Interviewer: The target is a DUF86 domain-containing protein from Methanomicrobiales: MNSRDVAYLKHILEAISYIEDFSEKIGSADELKSHPLERAGIERMLTIIGEAAKNISPDMRKEFSNLPWREITGMRDKIMHHYFGVDYEAVYETVIHDIPELKKEIAGILKELEK

The starting binder is a nanobody: QVQLQESGGGLVAAGGSLRLSCAASGNSFGFLIFGWYRQAPGKERELVASITSYGRTNYADSVKGRFTISRDNAKNTVYLAMASLKPEDTAVYYCAARYGLGLYGPLDRESDYDYWGQGTQVTVSS

Predicted structure:
Amino acid sequence: MNSRDVAYLKHILEAISYIEDFSEKIGSADELKSHPLERAGIERMLTIIGEAAKNISPDMRKEFSNLPWREITGMRDKIMHHYFGVDYEAVYETVIHDIPELKKEIAGILKELEK
Amino acid sequence: QVQLQESGGGLVAAGGSLRLSCAASGNSFGFLIFGWYRQAPGKERELVASITSYGRTNYADSVKGRFTISRDNAKNTVYLAMASLKPEDTAVYYCAARYGLGLYGPLDRESDYDYWGQGTQVTVSS
């Protein structure tokens, strides 16, 4: 077990908590479109999650291979290369479906590591 | 590891309907994205439809308006409802899956899928 892995996993959970705060009152992709500050905060936190995940060791990622590590680590590049504008539906779907599942899985990894 | 099992194929007359099912088993279904592919004799395998974990879909032009992909997350099952079937739809149909995020949308590249079923034959007679 790598203690740096634990730190990066905790950073991911922290970024998720910010996403939850920014999205608290956003109930649709259209609503996200009309809240540019919350949208920018969400996108920034997704980028931070991607960067933190890149620093998690390959052994840890292999052990928890049920997570989409390839796509998680690529989120910064995906967000930065939106040449024709942001796909608000994709961002919204990530926030309402993927982020809760990611939170659960990351918290589960941290709990397993405490054993 | 995700294991995929297709069912619902068979012989059907042109103009008829079939519904394919793909049951996913194994650990960890929270991030699964699915696709249906088909391969006719002597042809390359091609995308038919794909669906994200939250239900966003994509369809090949040749089936748009006739086929519907859907999922039941409680049952970990994906469906392909096929209507107005044509002899050209005759193929082996494969269920494919991978772990993914909604940020990337539905997947249309065969190389994006890590898990594949064994396939189910659909034959449309004239």
């Amino acid at each position: 077990m790598n203690s740096r892995d634990v730190a990066y996993l905790k950073h991911i959970l922290e970024a998720i908590s910010y996403i939850e705060d920014f999205s608290e009152k956003i109930g649709s992709a259209d609503e996200l479109k009309s809240h540019p500050l919350e949208r920018a905060g969400i996108e920034r936190m997704l980028t931070i999650i991607g960067e933190a995940a890149k620093n998690i060791s390959p052994d840890m990622r292999k052990e928890f291979s049920n997570l989409p590590w390839r796509e998680i680590t690529g989120m910064r590049d995906k967000i930065m290369h939106h040449y024709f504008g942001v796909d608000y539906e994709a961002v919204y779907e990530t926030v309402i479906h993927d982020i809760p599942e990611l939170k659960k899985e990351i918290a589960g990894i941290l709990k397993e590591l405490e054993k | 590891q995700v294991q995929l099992q297709e069912s619902g194929g068979g012989l059907v007359a042109a103009g008829g309907s079939l519904r394919l099912s793909c049951a996913a088993s194994g650990n960890s279904f929270g991030f699964l994205i699915f696709g249906w592919y088909r391969q006719a004799p002597g042809k390359e395998r091609e995308l038919v439809a794909s669906i994200t974990s939250y239900g966003r879909t994509n369809y090949a032009d040749s089936v748009k308006g006739r086929f519907t992909i859907s999922r039941d997350n409680a049952k970990n099952t994906v469906y392909l409802a096929m209507a107005s079937l044509k002899p050209e739809d005759t193929a082996v149909y494969y269920c494919a899956a991978r772990y993914g995020l909604g940020l990337y949308g539905p997947l249309d590249r065969e190389s994006d899928y890590d898990y594949w079923g064994q396939g189910t034959q659909v034959t449309v007679s004239s």

How does it sit?

Designer: Mostly against helices, with CDR3 central. Numbering each chain sequentially, binder L101, L103 and Y104 surround target M75, while binder R98 forms a salt bridge with target E71. In CDR1, F31 lies against target L67, P68, E101 and L102. In CDR2, Y54 meets target E93 and H97. All structures and effects of replacements here are inferred from computation, not measured.

Interviewer: In what direction, if any, would L107V move predicted binding?

Designer: Upward, making this design the baseline. Neither side chain at this CDR3 position keeps contact with the target. Hydrogen bonds appear elsewhere, from binder S28, T52 and S53 to target E105, E93 and H97 respectively, so the effect may be indirect.

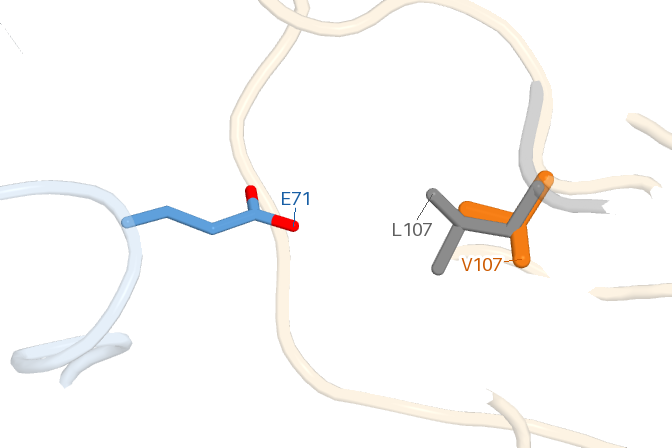
L107V near target E71, with the old side chain gray, the new one orange and target residues blue. These views use one predicted model apiece and draw its polar contacts as dashes; the discussion ignores those that don't recur across predictions.

Interviewer: Consider F31L with L103S. Does the pair raise, lower or preserve predicted binding?

Designer: Lowers it sharply, leaving no reliable placement. The replacements remove the ring beside target P68 and L102, and put a small polar group where leucine met target M75, K78, I79 and V91. Either could cost hydrophobic contact.

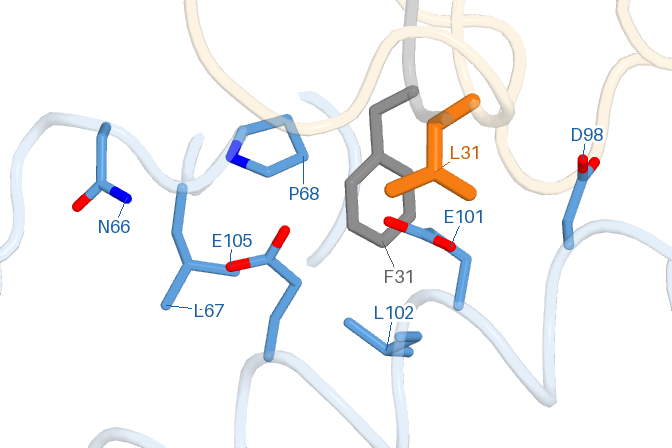
F31L with target L67, P68, E101 and L102.

Interviewer: What's the predicted outcome of R98A with Y104L?

Designer: A large reduction, with the binder's position uncertain. Alanine cannot keep the salt bridge to target E71, and leucine lacks the hydroxyl for Y104's hydrogen bonds to the backbone of target E71, G74 and M75. Their shares of the loss are unclear.

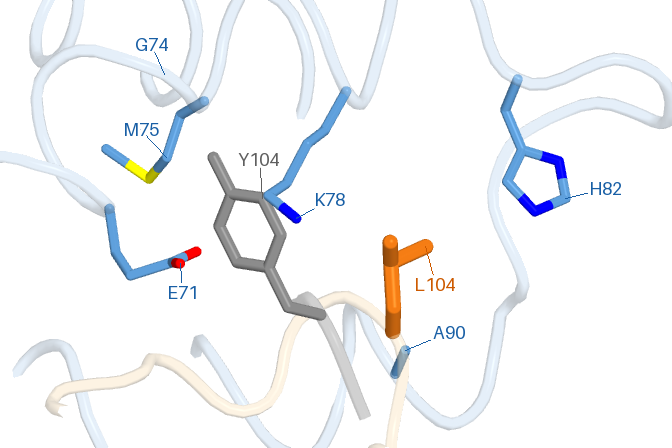
Y104L with target E71, G74, M75 and K78.

Interviewer: Relative to the baseline, is T52K with Y104H modelled as tighter or looser?

Designer: Far looser. In CDR2, lysine trades threonine's hydrogen bond to target E93 for a salt bridge. Histidine still touches target E71 and K78 but loses tyrosine's bonds to the backbone, perhaps through shorter reach. Binder S53, Y54 and R56 also lose polar contacts.

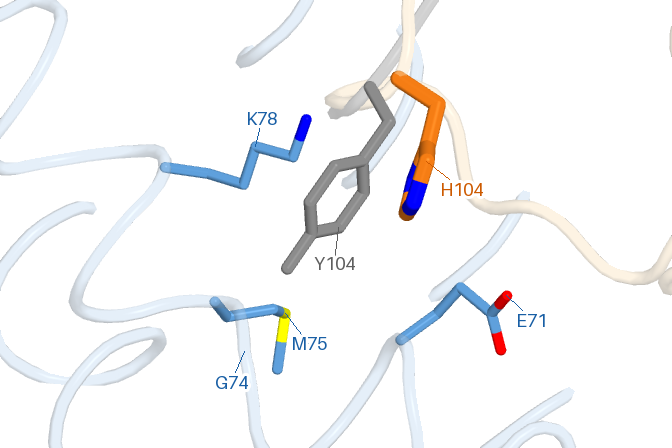
Y104H with target E71, G74, M75 and K78.

Interviewer: Does Y54W with G102A bind more tightly or more loosely in the prediction?

Designer: More tightly, and both replacements join the baseline. Tryptophan stays against target E93 and H97, leaves I96, and hydrogen-bonds to E93 through its side chain, where tyrosine used its backbone. Alanine keeps the backbone bond to target D98 and adds contact with E93. This fit may outweigh the polar contacts lost by binder T52, S53 and R56.

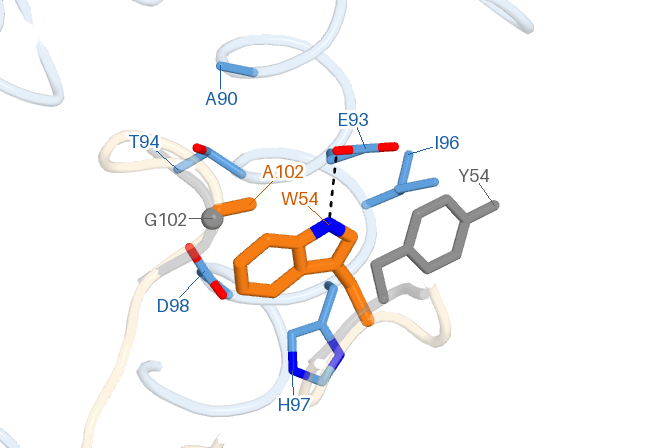
Y54W and G102A with target E93, T94, H97 and D98.

Interviewer: Is L101F with Y104Q expected to bind less well than the baseline?

Designer: Yes, weaker binding is predicted. Phenylalanine gains target P68 and L102 but leaves E71. Glutamine keeps the hydrogen bond to target E71's backbone while losing those to G74 and M75, a loss the added hydrophobic contact may not repay.

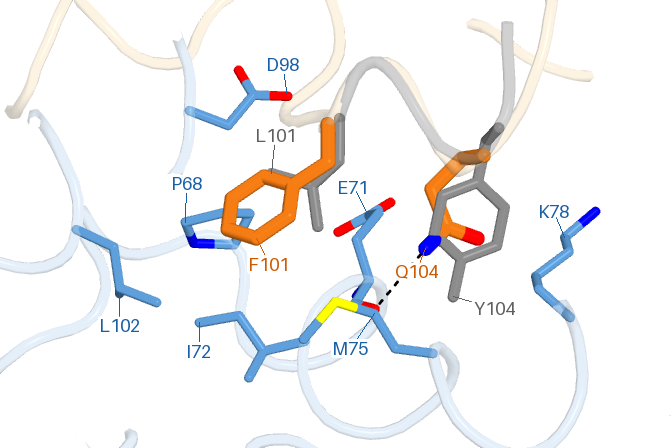
L101F and Y104Q with target P68, E71, M75 and L102.

Interviewer: Which way would F31N with A102V move predicted binding?

Designer: Steeply downward, with no trustworthy arrangement. Asparagine is a poor chemical match for target L67, P68 and L102, which the ring covered. Valine may also crowd the spot where alanine touches target E93 and bonds to D98.

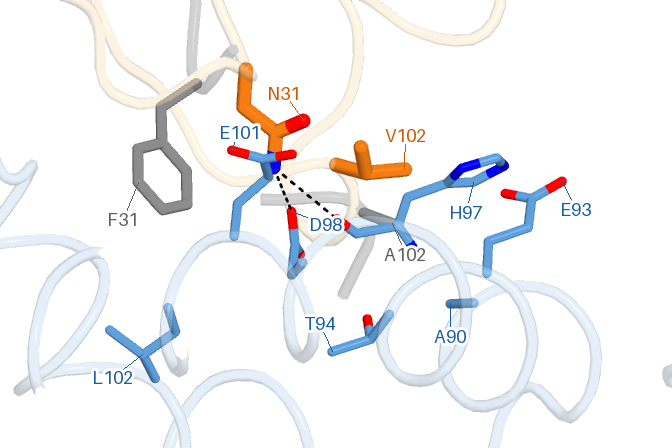
F31N and A102V with target E93, D98, E101 and L102.

Interviewer: Consider N27D with L101V. What happens to predicted binding?

Designer: It falls a long way. In CDR1, aspartate rests against target N66, which asparagine only grazed. Valine keeps target E71, M75 and D98 but loses I72. The binder shifts, and its Y104 loses hydrogen bonds to target E71 and G74. Valine may be too small to hold the loop, though the new charge could contribute.

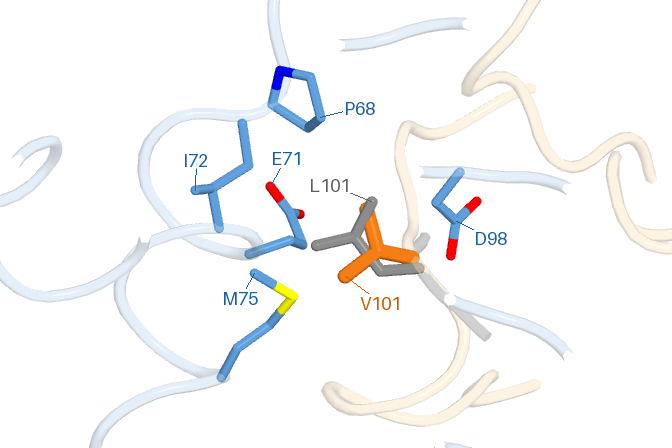
L101V with target E71, I72, M75 and D98.

Interviewer: What's the expected outcome of W54Y with L101Y?

Designer: A large reduction, and no dependable placement. Tyrosine at 54 worked in earlier designs, so I suspect position 101 more. There, a bulky ring and hydroxyl would have to fit where leucine nestles against target I72 and M75.

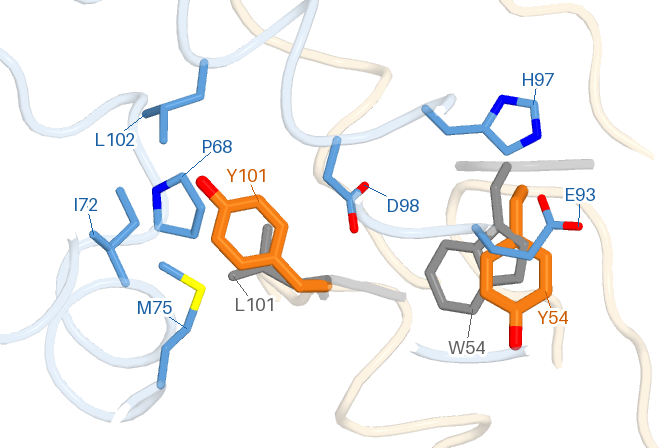
L101Y and W54Y with target I72, M75, E93 and H97.

Interviewer: Is N27R predicted to be tighter or looser than the baseline?

Designer: Neither, so the baseline stays. Arginine makes fuller contact with target N66 than asparagine does, but its charge finds no salt bridge.

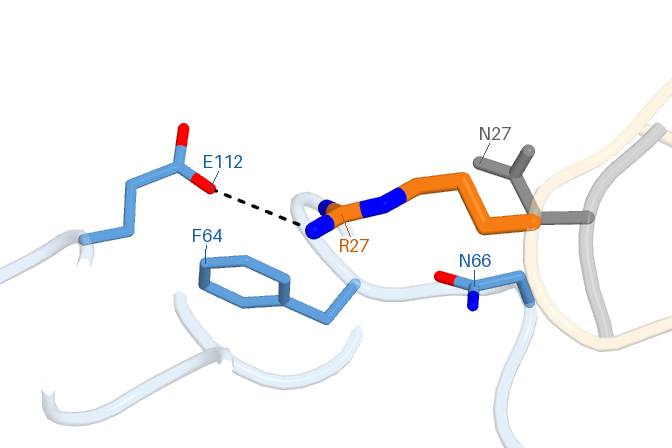
N27R with target F64, N66 and E112.

Interviewer: And is N27H modelled as binding more tightly or more loosely?

Designer: It is predicted to bind about as well, and is not kept. Histidine also leans on target N66, suggesting that extra contact with this loop residue buys little.

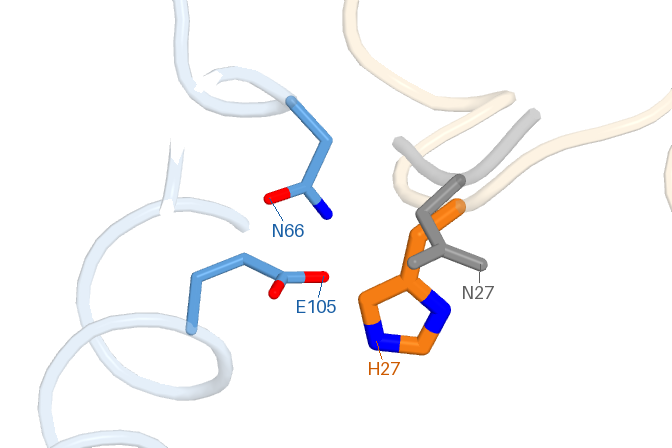
N27H with target N66 and E105.

Interviewer: Is weaker binding predicted for N27I with L103F?

Designer: Yes, weaker binding is expected. Isoleucine touches target N66. Phenylalanine reaches target L46, leaves V91 and adds a backbone bond to D98. Meanwhile binder S28 and F31 lose target N66 and L67 respectively, so either replacement may be unsettling CDR1.

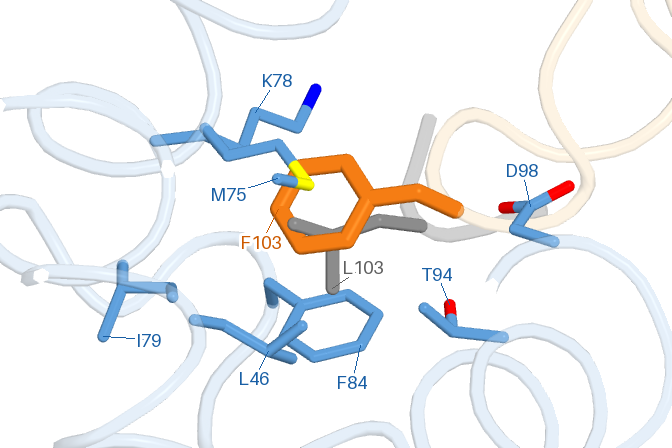
L103F with target L46, M75, K78 and I79.

Interviewer: Where would W54H with Y104S move predicted binding?

Designer: Downward. Histidine stays against target E93 and H97 but lacks tryptophan's hydrogen bond. Serine hardly reaches target E71 and K78, and tyrosine's bonds to the target backbone disappear. Both smaller side chains plausibly cost something.

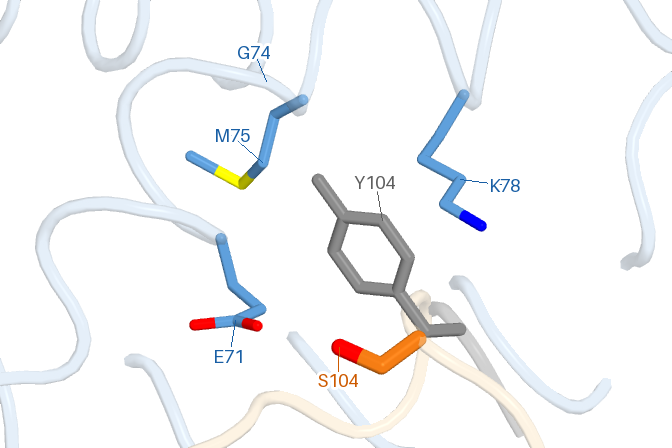
Y104S with target E71, G74, M75 and K78.

Interviewer: Consider L103A. Does it raise, lower or preserve predicted binding?

Designer: Preserves it, and the baseline stands. Alanine gives up leucine's contacts with target M75, K78, I79 and V91, and the backbone bond switches from target T94 to D98. Binder F31 and L101 gain contacts, which may compensate. Leucine thus seems dispensable, casting more suspicion on F31L in its earlier pairing with L103S, although serine is more polar than alanine.

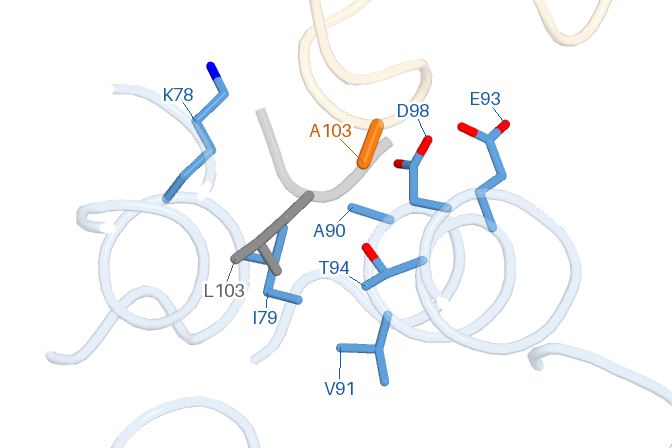
L103A with target K78, I79, V91, T94 and D98.

Interviewer: What's the predicted outcome of F31L with L101E?

Designer: A large reduction, with no credible binding geometry. The CDR1 ring is gone again, and glutamate would bring negative charge beside target E71 and D98, amid hydrophobic I72 and M75. Either replacement could be responsible.

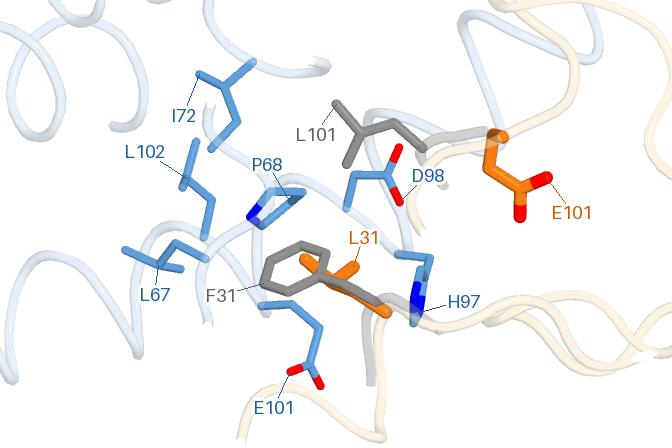
F31L and L101E, laid onto the earlier design's pose, with target P68, I72, D98 and L102.

Interviewer: Is L101F with A102L modelled as tighter or looser?

Designer: Far looser. The new leucine takes over the contacts with target M75, K78, I79 and V91 that binder L103 made, while phenylalanine adds target P68 and backbone bonds to K78 and D98. Binder R98 loses its salt bridge to target E71. The added bulk seems to push CDR3 out of register.

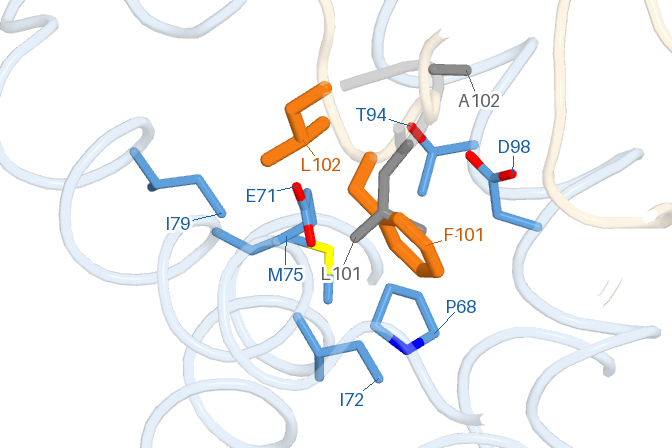
L101F and A102L with target P68, M75, I79, T94 and D98.

Interviewer: Is Y99F with L101I expected to bind more tightly or more loosely?

Designer: More tightly, and both are kept. In CDR3, phenylalanine retains target N66 and P68 and adds L67, perhaps settling closer without the hydroxyl. Isoleucine keeps leucine's size and its contacts with target E71, M75 and D98. It loses I72, as valine did, so that contact appears optional. Neither replacement can be credited alone.

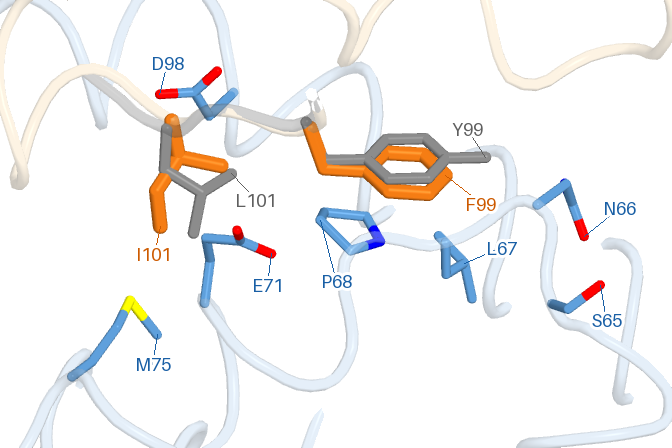
L101I and Y99F with target N66, L67, P68, E71, M75 and D98.

Interviewer: Which design is best overall?

Designer: That one, carrying Y54W, Y99F, L101I, G102A and L107V. It is predicted to bind far better than the start, with a confidently modelled interface: QVQLQESGGGLVAAGGSLRLSCAASGNSFGFLIFGWYRQAPGKERELVASITSWGRTNYADSVKGRFTISRDNAKNTVYLAMASLKPEDTAVYYCAARFGIALYGPVDRESDYDYWGQGTQVTVSS

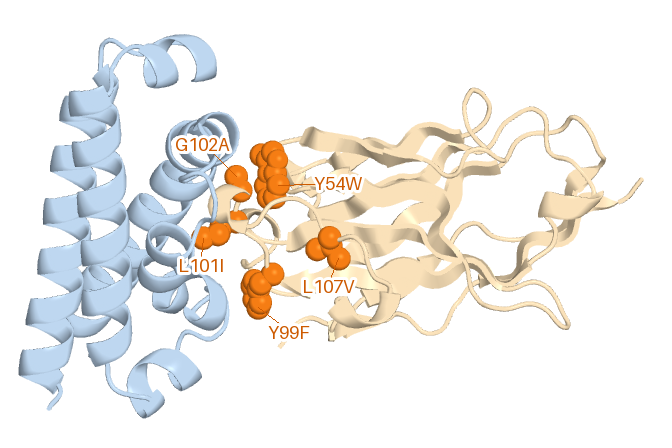
The final complex, with the target pale blue, the binder pale orange and side chains that differ from the start as orange spheres.

Interviewer: What does this target want from a binder?

Designer: The predictions favor a closely fitted CDR3. That means tyrosine at binder 104, bonding to the backbone of target E71, G74 and M75, and arginine at 98, pairing with target E71. Position 101 suits isoleucine or leucine against target M75, and 102 a small residue such as alanine, its backbone bonded to target D98.

On the flanks, they favor phenylalanines at binder 31 and 99 over target L67 and P68, and tryptophan at 54 against target E93 and H97. Valine at 107 seems to help indirectly. Binder 27 tolerates arginine or histidine, and 103 tolerates alanine.

They disfavor replacing binder F31 or Y104, rings, acid or a shorter side chain at 101, and anything larger than alanine at 102. Those warnings all come from paired replacements, so the blame on any single position remains an inference.